A phenylalanine on a glycine-rich loop marks this site on a DUF4440 domain-containing protein from Cytophagales. Beside it lies a largely nonpolar patch formed by strands and a helix. The binder is a nanobody (VHH), numbered sequentially along its chain rather than by an antibody scheme. All structures and binding effects here are computed, and none is measured.

Target sequence: MNKLQIMVFALVWGGLLATHTSANAQTHKKDMEKIQTLITTIVGAADSRNATTLEKHLHPEFRVVANRFGGDDAKVLPKKVYLDLIKAGKIGGDKRSIAIESIDVKDHIAVAKATLTGSKAVFTSFYQFVKNAQNEWLLINDMPLINAKN

Starting nanobody: QVQLVESGGGLVQAGGSLRLSCAASGRTDSINIMGWFRQAPGKEREFVAAITLSFDFTYYADSVKGRFTISRDNAKNTVYLQMNSLKPEDTAVYYCAARTGGDNIKNEGNVNYWGQGTQVTVSS

Predicted structure:
Amino acid sequence: MNKLQIMVFALVWGGLLATHTSANAQTHKKDMEKIQTLITTIVGAADSRNATTLEKHLHPEFRVVANRFGGDDAKVLPKKVYLDLIKAGKIGGDKRSIAIESIDVKDHIAVAKATLTGSKAVFTSFYQFVKNAQNEWLLINDMPLINAKN
Amino acid sequence: QVQLVESGGGLVQAGGSLRLSCAASGRTDSINIMGWFRQAPGKEREFVAAITLSFDFTYYADSVKGRFTISRDNAKNTVYLQMNSLKPEDTAVYYCAARTGGDNIKNEGNVNYWGQGTQVTVSS
């Protein structure tokens, strides 16, 4: 192999390593962007009481887990009950601004922290997401801390 | 600047039922939790029940669990206390309470707004 062929192989080999590293970073960035969009979609759907959109993006085992909200204990709201309350107009319907504070993706799991500011309350939510076998991200847990606005 | 107005108190025989209502008005957009306390003659005011205005979580004092149900209507900041299987020891002035924060409302020191109270008397 002459010096030119060696340089071409070295550049191709270096380019493959750089491409592989860039592809991993791009895949991670795409998953982070998907999670960001998913948060915006889910919050917007709750705020407009769009139960159909919510159902599409919530895992079958989705739950809200609120600790010491109004009381001394953790309360759990399963997916069906959450959606029934939305459909009945008992919850949701308050437009909230979204500040996503962090997203951490590891393979097929992710967590996020967001502050949701509405007219009645400020929600500090810790979210958990799972990626299913169809490569779709779904929200599986919402753990809100709910405080007065102000 | 929230006003809480109770209604539905009265005299009832033991084993009977009453339904209390509490309507909130004024700057109600910051209220996150509503509930009920009661005060019997010669006793300290005690927690009865609460409901959160997000997620509809409910909490009850042990003495009323299974007999009392707190609820709210979808339209506004109105809560109800359905009191069934009433006992003479349920006799008290019942106060509506509201909290703006998300903390435990069971401690009356955490209550931001109180109603005027409504008398419930359960005769034996």
């Amino acid at each position: 192999m002459n010096k030119l062929q060696i340089m071409v192989f070295a550049l191709v080999w270096g380019g493959l390593l750089a491409t592989h590293t860039s592809a991993n970073a791009q895949t991670h960035k795409k998953d982070m962007e998907k999670i960001q969009t998913l948060i915006t979609t889910i919050v917007g759907a709750a705020d407009s009481r769009n139960a159909t959109t919510l159902e599409k993006h919530l895992h079958p085992e989705f739950r809200v887990v609120a600790n010491r909200f109004g009381g001394d204990d953790a309360k759990v709201l399963p997916k069906k009950v959450y959606l029934d309350l939305i459909k009945a107009g008992k919850i949701g319907g308050d437009k909230r601004s979204i500040a996503i504070e962090s997203i951490d993706v590891k393979d097929h799991i992710a967590v996020a922290k967001a502050t949701l500011t509405g007219s009645k309350a400020v929600f500090t939510s810790f979210y958990q997401f799972v990626k299913n076998a169809q490569n779709e991200w779904l929200l599986i847990n919402d753990m809100p801390l709910i405080n007065a606005k102000n | 600047q929230v006003q809480l107005v109770e209604s539905g108190g009265g005299l009832v025989q033991a084993g009977g039922s009453l339904r209390l209502s509490c309507a909130a008005s004024g700057r109600t957009d910051s209220i996150n939790i509503m509930g009920w306390f009661r005060q019997a003659p010669g006793k300290e005011r005690e927690f009865v029940a609460a409901i959160t205005l997000s997620f509809d979580f409910t909490y009850y004092a042990d003495s009323v669990k299974g007999r009392f149900t707190i609820s709210r209507d979808n339209a506004k900041n109105t809560v109800y206390l359905q009191m069934n299987s009433l006992k003479p020891e349920d006799t008290a002035v019942y106060y509506c309470a509201a909290r703006t924060g998300g903390d435990n409302i069971k401690n009356e020191g955490n209550v931001n707004y109180w109603g005027q109270g409504t008398q419930v008397t359960v005769s034996s």

At the outset, nanobody CDR2 covers target Phe69 and the nonpolar patch, while CDR3 runs along target Gly70, Gly71 and Asp72. Each mutant is built on and compared with the working design, the best so far, which is initially the starting nanobody. Substituted residues always belong to the nanobody.

The first mutant has leucine in place of Asn104 and valine in place of Ile105, both in CDR3. Asn104 touches target Gly71 and hydrogen-bonds to Asp72, while Ile105 grazes Gly70. The expectation is that the pair leaves binding about unchanged, and it is not retained. Leu104 rests against Gly71 and Asp72 without the hydrogen bond, and Val105 gains a backbone bond to Gly70, so loss and gain may cancel.

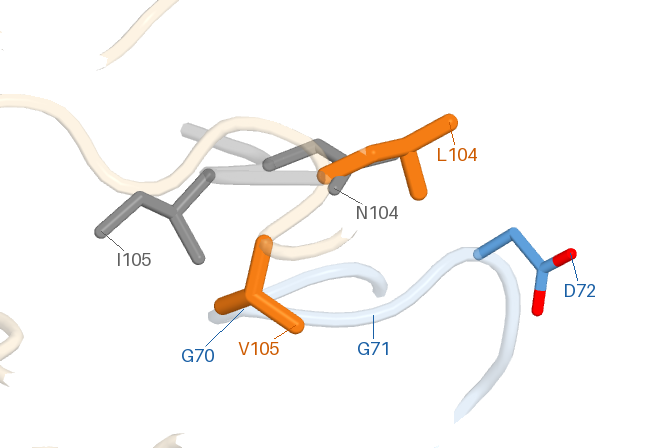
Leucine in place of Asn104 and valine in place of Ile105 near target Gly70, Gly71 and Asp72, with old side chains gray, new ones orange and target residues blue. Only one of the repeated predictions is pictured each time, with dashes for its possible hydrogen bonds; a bond that most other predictions lack is treated as absent in the text.

Next comes glutamine in place of Ser54, a CDR2 residue lying against target Phe69 and Phe123. For this substitution, predicted binding is higher, and the mutant becomes the working design. Glutamine touches the same rings, perhaps covering them more fully. In CDR3, Ile105 gains a backbone bond to target Gly70, and Lys106 forms a salt bridge with target Asp72 as Asn104 loses its hydrogen bond there.

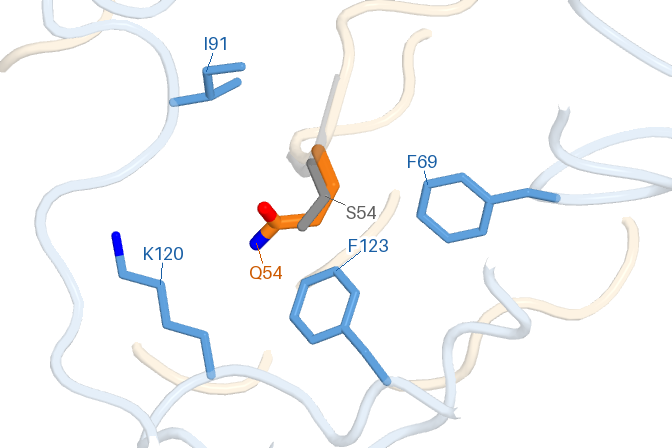
Glutamine in place of Ser54, with target Phe69, Ile91, Lys120 and Phe123.

Glutamine in place of Tyr59 alters a CDR2 residue that hydrogen-bonds to the backbone of target Phe69 and contacts Phe69, Gly70, Gly71 and Lys75. Benchmarked against the working design, this mutant ranks far lower for predicted binding and is dropped. Gln59 only skims the two glycines. Glycines leave their backbone exposed to a flat ring, and a flexible amide probably cannot replace both that ring and its hydroxyl.

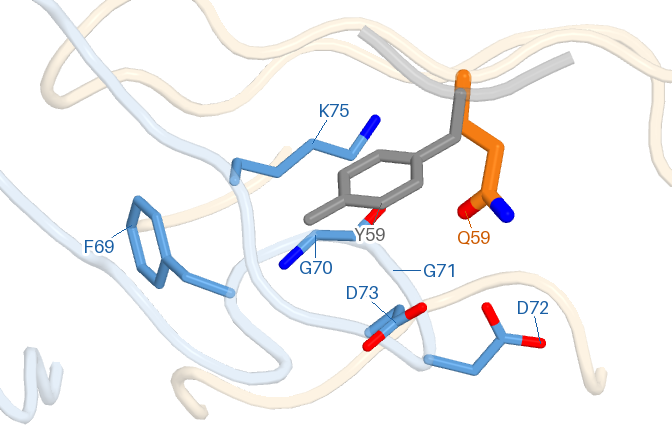
Glutamine in place of Tyr59, beside target Phe69, Gly70, Gly71 and Lys75.

Tyrosine in place of Thr58 changes the adjacent residue, whose backbone hydrogen-bonds to target Lys75. As a result of this substitution, predicted affinity roughly holds, and the working design stays as it is. Tyr58 makes only marginal contact with Lys75, and the added ring appears to find nothing on the target to cover.

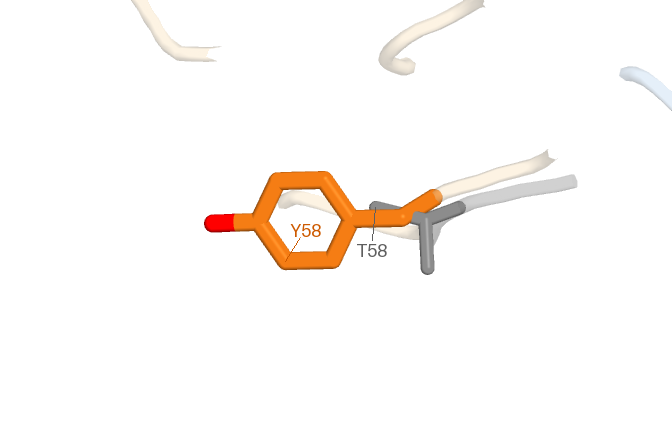
Tyrosine in place of Thr58, with no target residue near enough to draw.

The following mutant combines glutamate in place of Asp56 (CDR2) with glycine in place of Asp103 (CDR3). Asp56 touches target Leu85 and forms a salt bridge with Lys90, whereas Asp103 just brushes Gly70. The prediction is that the pair strengthens binding, and both are carried forward. Glu56 lies against Lys90 without the salt bridge, and Gly103 takes over a backbone bond to Gly70 from nanobody Gly102. Removing an acid near target Asp72 could help, but neither substitution is tested alone.

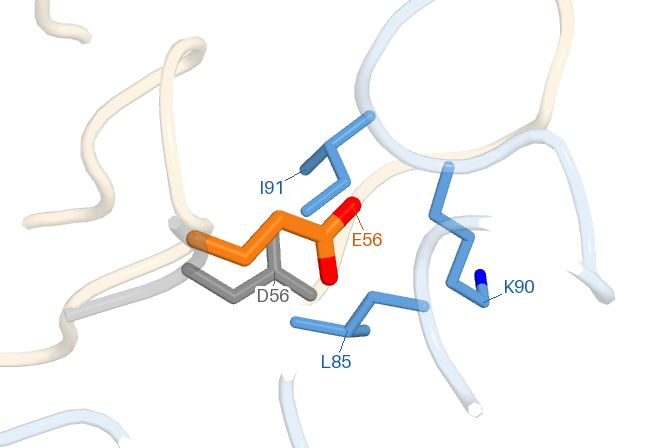
Glutamate in place of Asp56, with target Leu85, Lys90 and Ile91.

Proline in place of Phe57 replaces a CDR2 ring set among target Ala66, Phe69, Lys75 and Leu77. For this mutant, predicted binding is far lower, and it is discarded. No reliable bound arrangement emerges, so new contacts cannot be described. Proline removes a large nonpolar surface and constrains the backbone, and either effect could unsettle CDR2.

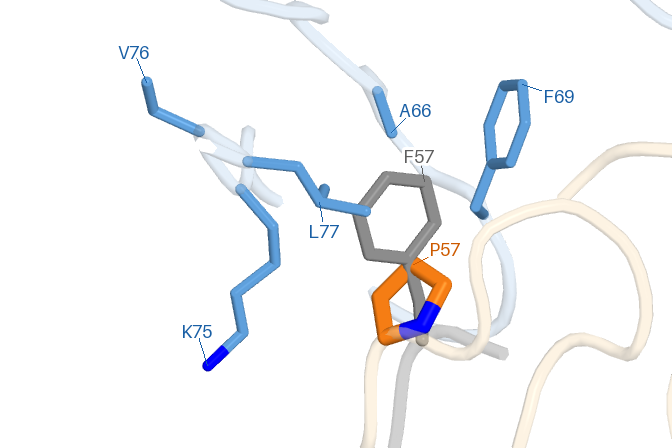
Proline in place of Phe57, among target Ala66, Phe69, Lys75, Val76 and Leu77.

In CDR1, serine in place of Asp29 alters a residue at the fringe of target Ser119 and Lys120. Compared with the working design, the mutant ranks about equally for predicted binding and is not kept. Serine is just as peripheral, suggesting that the charge contributes little in this arrangement.

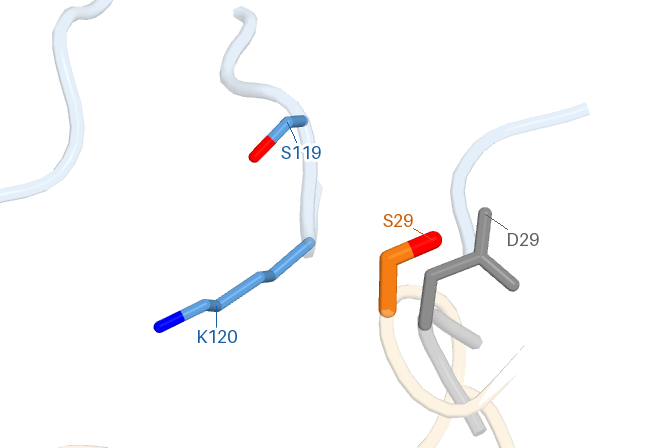
Serine in place of Asp29, near target Ser119 and Lys120.

Glutamine in place of Ile105 changes a CDR3 residue whose backbone bonds to target Gly70. With this substitution, predicted affinity decreases, and isoleucine stays. Gln105 touches target Gly71 and bonds to the backbone of Asp72, but the Gly70 bond disappears, as do those from nanobody Gly102 to target Ile146 and from Gly103 to Gly70. The new polar contact seems a poor exchange for that backbone pairing.

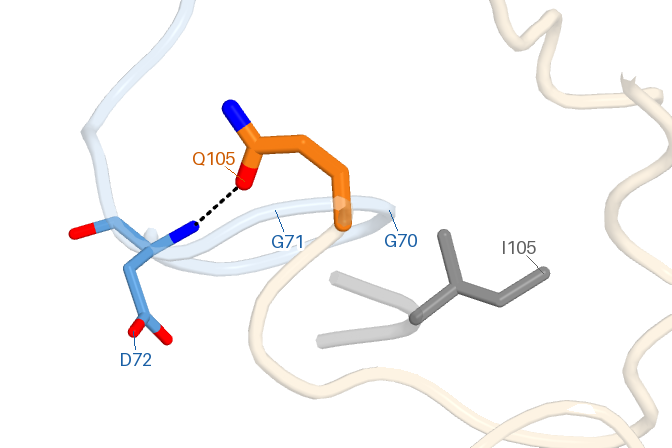
Glutamine in place of Ile105, with target Gly70, Gly71 and Asp72.

Asparagine in place of Thr100 modifies a CDR3 residue that only grazes target Ala148. The expectation is that binding is essentially unchanged, and the substitution is not taken up here. Asn100 is equally loosely engaged, which fits an exchange of small polar residues at the rim.

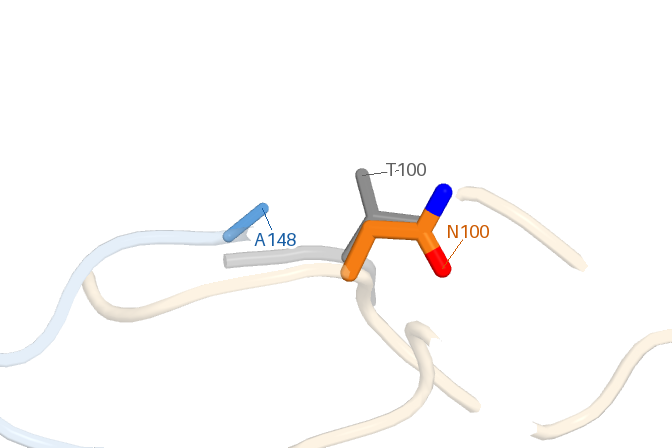
Asparagine in place of Thr100, near target Ala148.

The next mutant has glycine in place of Arg99, arginine in place of Asn107 and proline in place of Glu108. None of the original CDR3 residues contacts the target consistently. For this combination, predicted binding is higher, and it becomes the working design. Arg107 forms a salt bridge with target Asp72, and nanobody Gln54 now reaches target Ala121 and Ile146. Gly99 and Pro108 make no stable contact but may reshape the loop, so the credit cannot be divided.

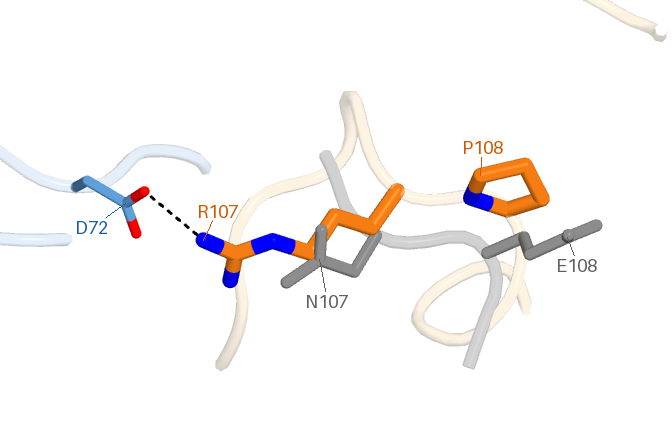
Arginine in place of Asn107 and proline in place of Glu108, with target Asp72.

Aspartate in place of Thr58 is then paired with histidine in place of Asn104. Thr58 has its backbone bond to target Lys75, while Asn104 touches Gly71 and again hydrogen-bonds to Asp72. Set against the working design, the mutant ranks lower for predicted binding and is dropped. Asp58 preserves the backbone bond, whereas His104 contacts Gly70 and Gly71 and leaves Asp72. That loss may matter, although the earlier leucine mutant tolerated losing the hydrogen bond and Asp58 may share responsibility.

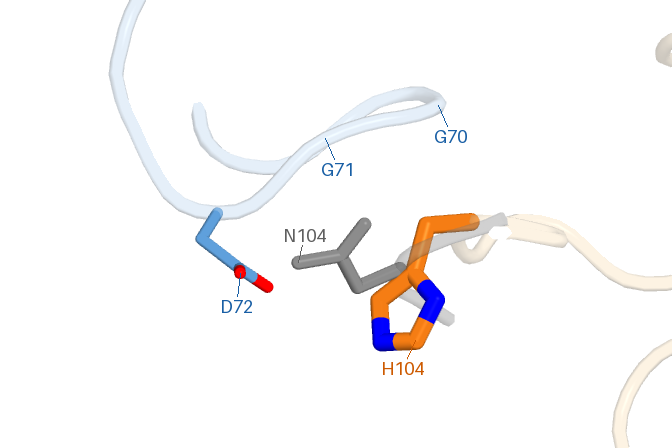
Histidine in place of Asn104, beside target Gly70, Gly71 and Asp72.

Asparagine in place of Thr100 returns in the altered CDR3, where the threonine now rests against target Ala148. As a result of the substitution, predicted affinity increases, and Asn100 is carried forward. It hardly touches Ala148, but CDR1 gives up hydrogen bonds to target Lys120, and its Asp29 pairs with the backbone of target Lys149 and Asn150. The benefit thus appears indirect and, given the earlier neutral result, dependent on the surrounding sequence.

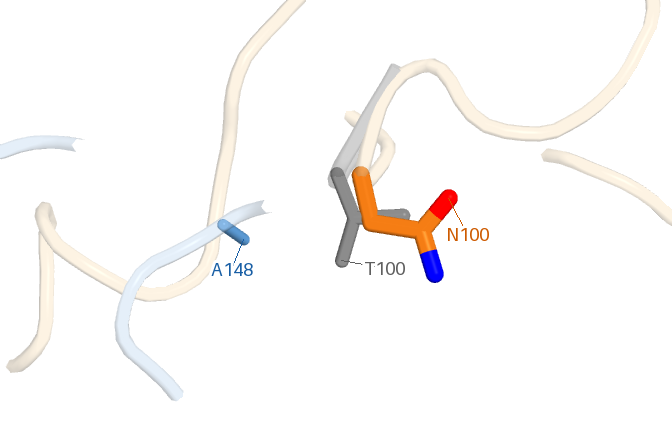
Asparagine in place of Thr100 in the altered CDR3, with target Ala148.

Another mutant carries leucine in place of Phe55, arginine in place of Asn104 and lysine in place of Arg107. Phe55, in CDR2, sits among target Val64, Leu77, Tyr82, Phe123, Pro144 and Ile146, and the other two residues engage Asp72. The prediction is that the combination weakens binding, so it is set aside. Leu55 no longer reaches Tyr82, Phe123 or Pro144, and neither Arg104 nor Lys107 holds a lasting contact. A less filled pocket and the release of Asp72 could each contribute.

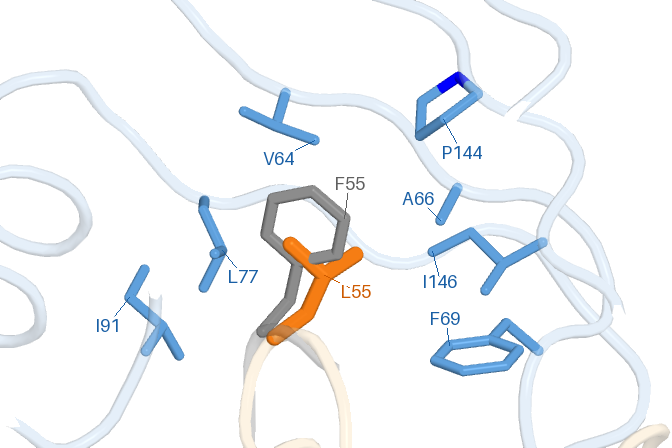
Leucine in place of Phe55, with target Val64, Leu77, Pro144 and Ile146.

Leucine in place of Asp29 revisits CDR1, where the aspartate now touches target Lys149 and has backbone bonds to Lys149 and Asn150. For this substitution, predicted binding is lower, and Asp29 remains. Leucine keeps the Lys149 contacts but loses the Asn150 bond. Since serine was tolerated before this pairing formed, the lysine-flanked edge may simply suit a small polar residue better than a greasy one.

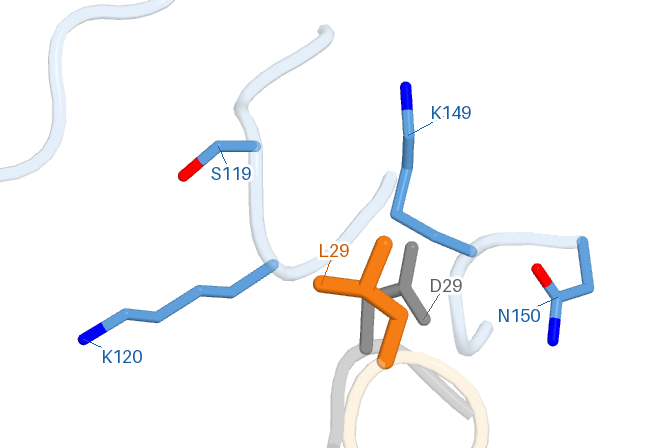
Leucine in place of Asp29, near target Ser119, Lys120, Lys149 and Asn150.

Serine in place of Gln54 restores the starting residue where glutamine touches target Phe69, Ala121, Phe123 and Ile146. Benchmarked against the working design, the reversion ranks far lower for predicted binding and is not kept. Serine misses Ala121, and nanobody Asp29 detaches from target Lys149 and Asn150. Glutamine's reach may help seat CDR1 as well as CDR2.

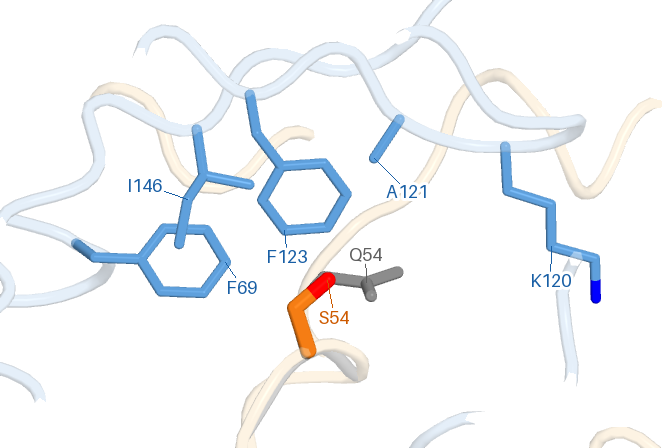
Serine in place of Gln54, with target Phe69, Ala121, Phe123 and Ile146.

Isoleucine in place of Gln54 puts a branched, nonpolar side chain among the same target residues. In consequence, predicted affinity decreases sharply, and glutamine stays. Isoleucine also misses Ala121, and the Asp29 pairing is again lost. Despite the nonpolar surroundings, a long, unbranched side chain with a polar tip seems to fit better.

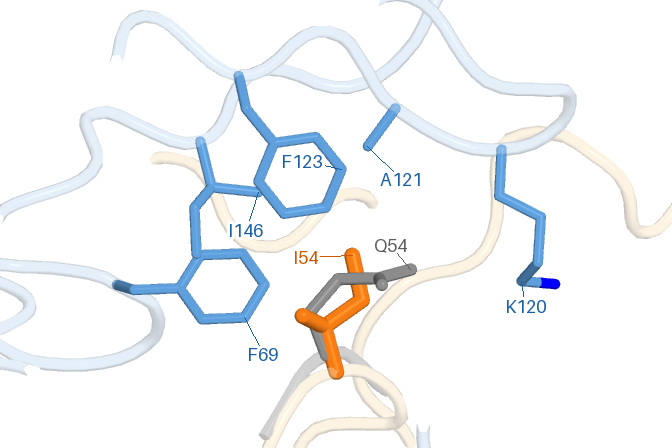
Isoleucine in place of Gln54, with target Phe69, Ala121, Phe123 and Ile146.

Isoleucine in place of Gln54 is also combined with tyrosine in place of Phe55, changing both the Ala121 contact and the ring in the target's nonpolar pocket. The expectation is that the pair weakens binding, and it is dropped. Ala121 and the Asp29 pairing are lost as before, and Tyr55 loses target Phe123 and Pro144, perhaps to accommodate its hydroxyl. The contacts do not explain why the decline is smaller than with isoleucine alone.

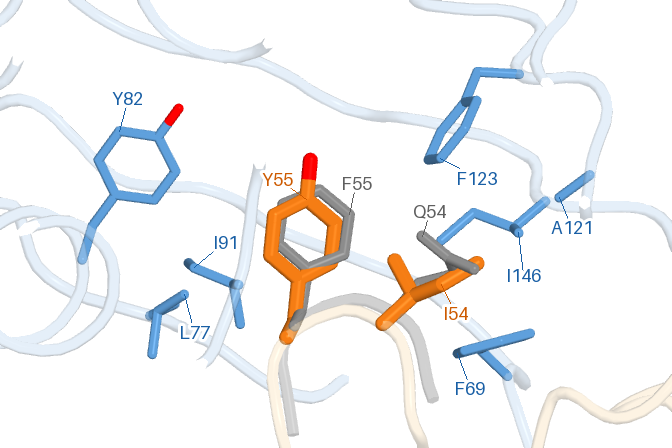
Tyrosine in place of Phe55 and isoleucine in place of Gln54, with target Phe69, Leu77, Tyr82, Ala121, Phe123 and Ile146.

Tyrosine in place of Ile105 enlarges a CDR3 residue whose backbone bonds to target Gly70. For this mutant, predicted binding is lower, and it is not retained. Tyr105 keeps the bond and leans on Gly70, yet nanobody Asp29 separates from target Lys149 and Asn150. Taken with the valine and glutamine mutants, this suggests that a compact aliphatic residue best preserves the overall pose.

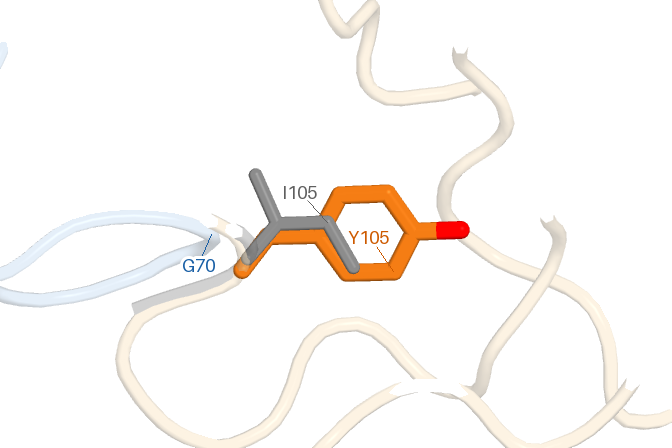
Tyrosine in place of Ile105, beside target Gly70.

The best design overall is therefore the working design with Gln54, Glu56, Gly99, Asn100, Gly103, Arg107 and Pro108. Its predicted binding is far better than that of the starting nanobody, and its interface is modelled with confidence.

Final nanobody: QVQLVESGGGLVQAGGSLRLSCAASGRTDSINIMGWFRQAPGKEREFVAAITLQFEFTYYADSVKGRFTISRDNAKNTVYLQMNSLKPEDTAVYYCAAGNGGGNIKRPGNVNYWGQGTQVTVSS

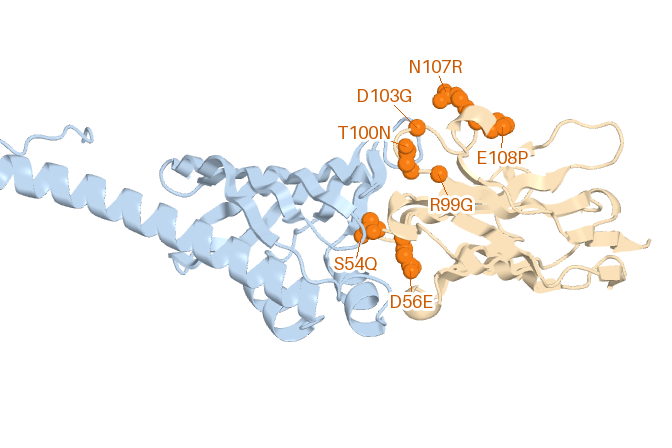
The final complex, with the target pale blue, the nanobody pale orange and side chains that differ from the start as orange spheres.

The predictions favor an interface carried by CDR2. Nanobody Phe57 supplies a ring between target Phe69 and Leu77, Tyr59 covers the glycine loop and bonds to its backbone, and Gln54 spans Phe69, Phe123 and Ala121. Phe55 fills the nonpolar pocket more completely than leucine or tyrosine, although it is never varied alone. Around this core, the predictions favor backbone pairing with target Gly70, a compact aliphatic residue at nanobody position 105, and partners for target Asp72 such as Asn104 and Arg107, whose separate contributions remain uncertain. Asn100 is preferred in the final CDR3, apparently because it lets Asp29 pair with the end of the target chain. The substitutions to avoid, by these predictions, are serine or isoleucine at nanobody position 54, proline at 57, glutamine at 59, glutamine or tyrosine at 105, and leucine at 29.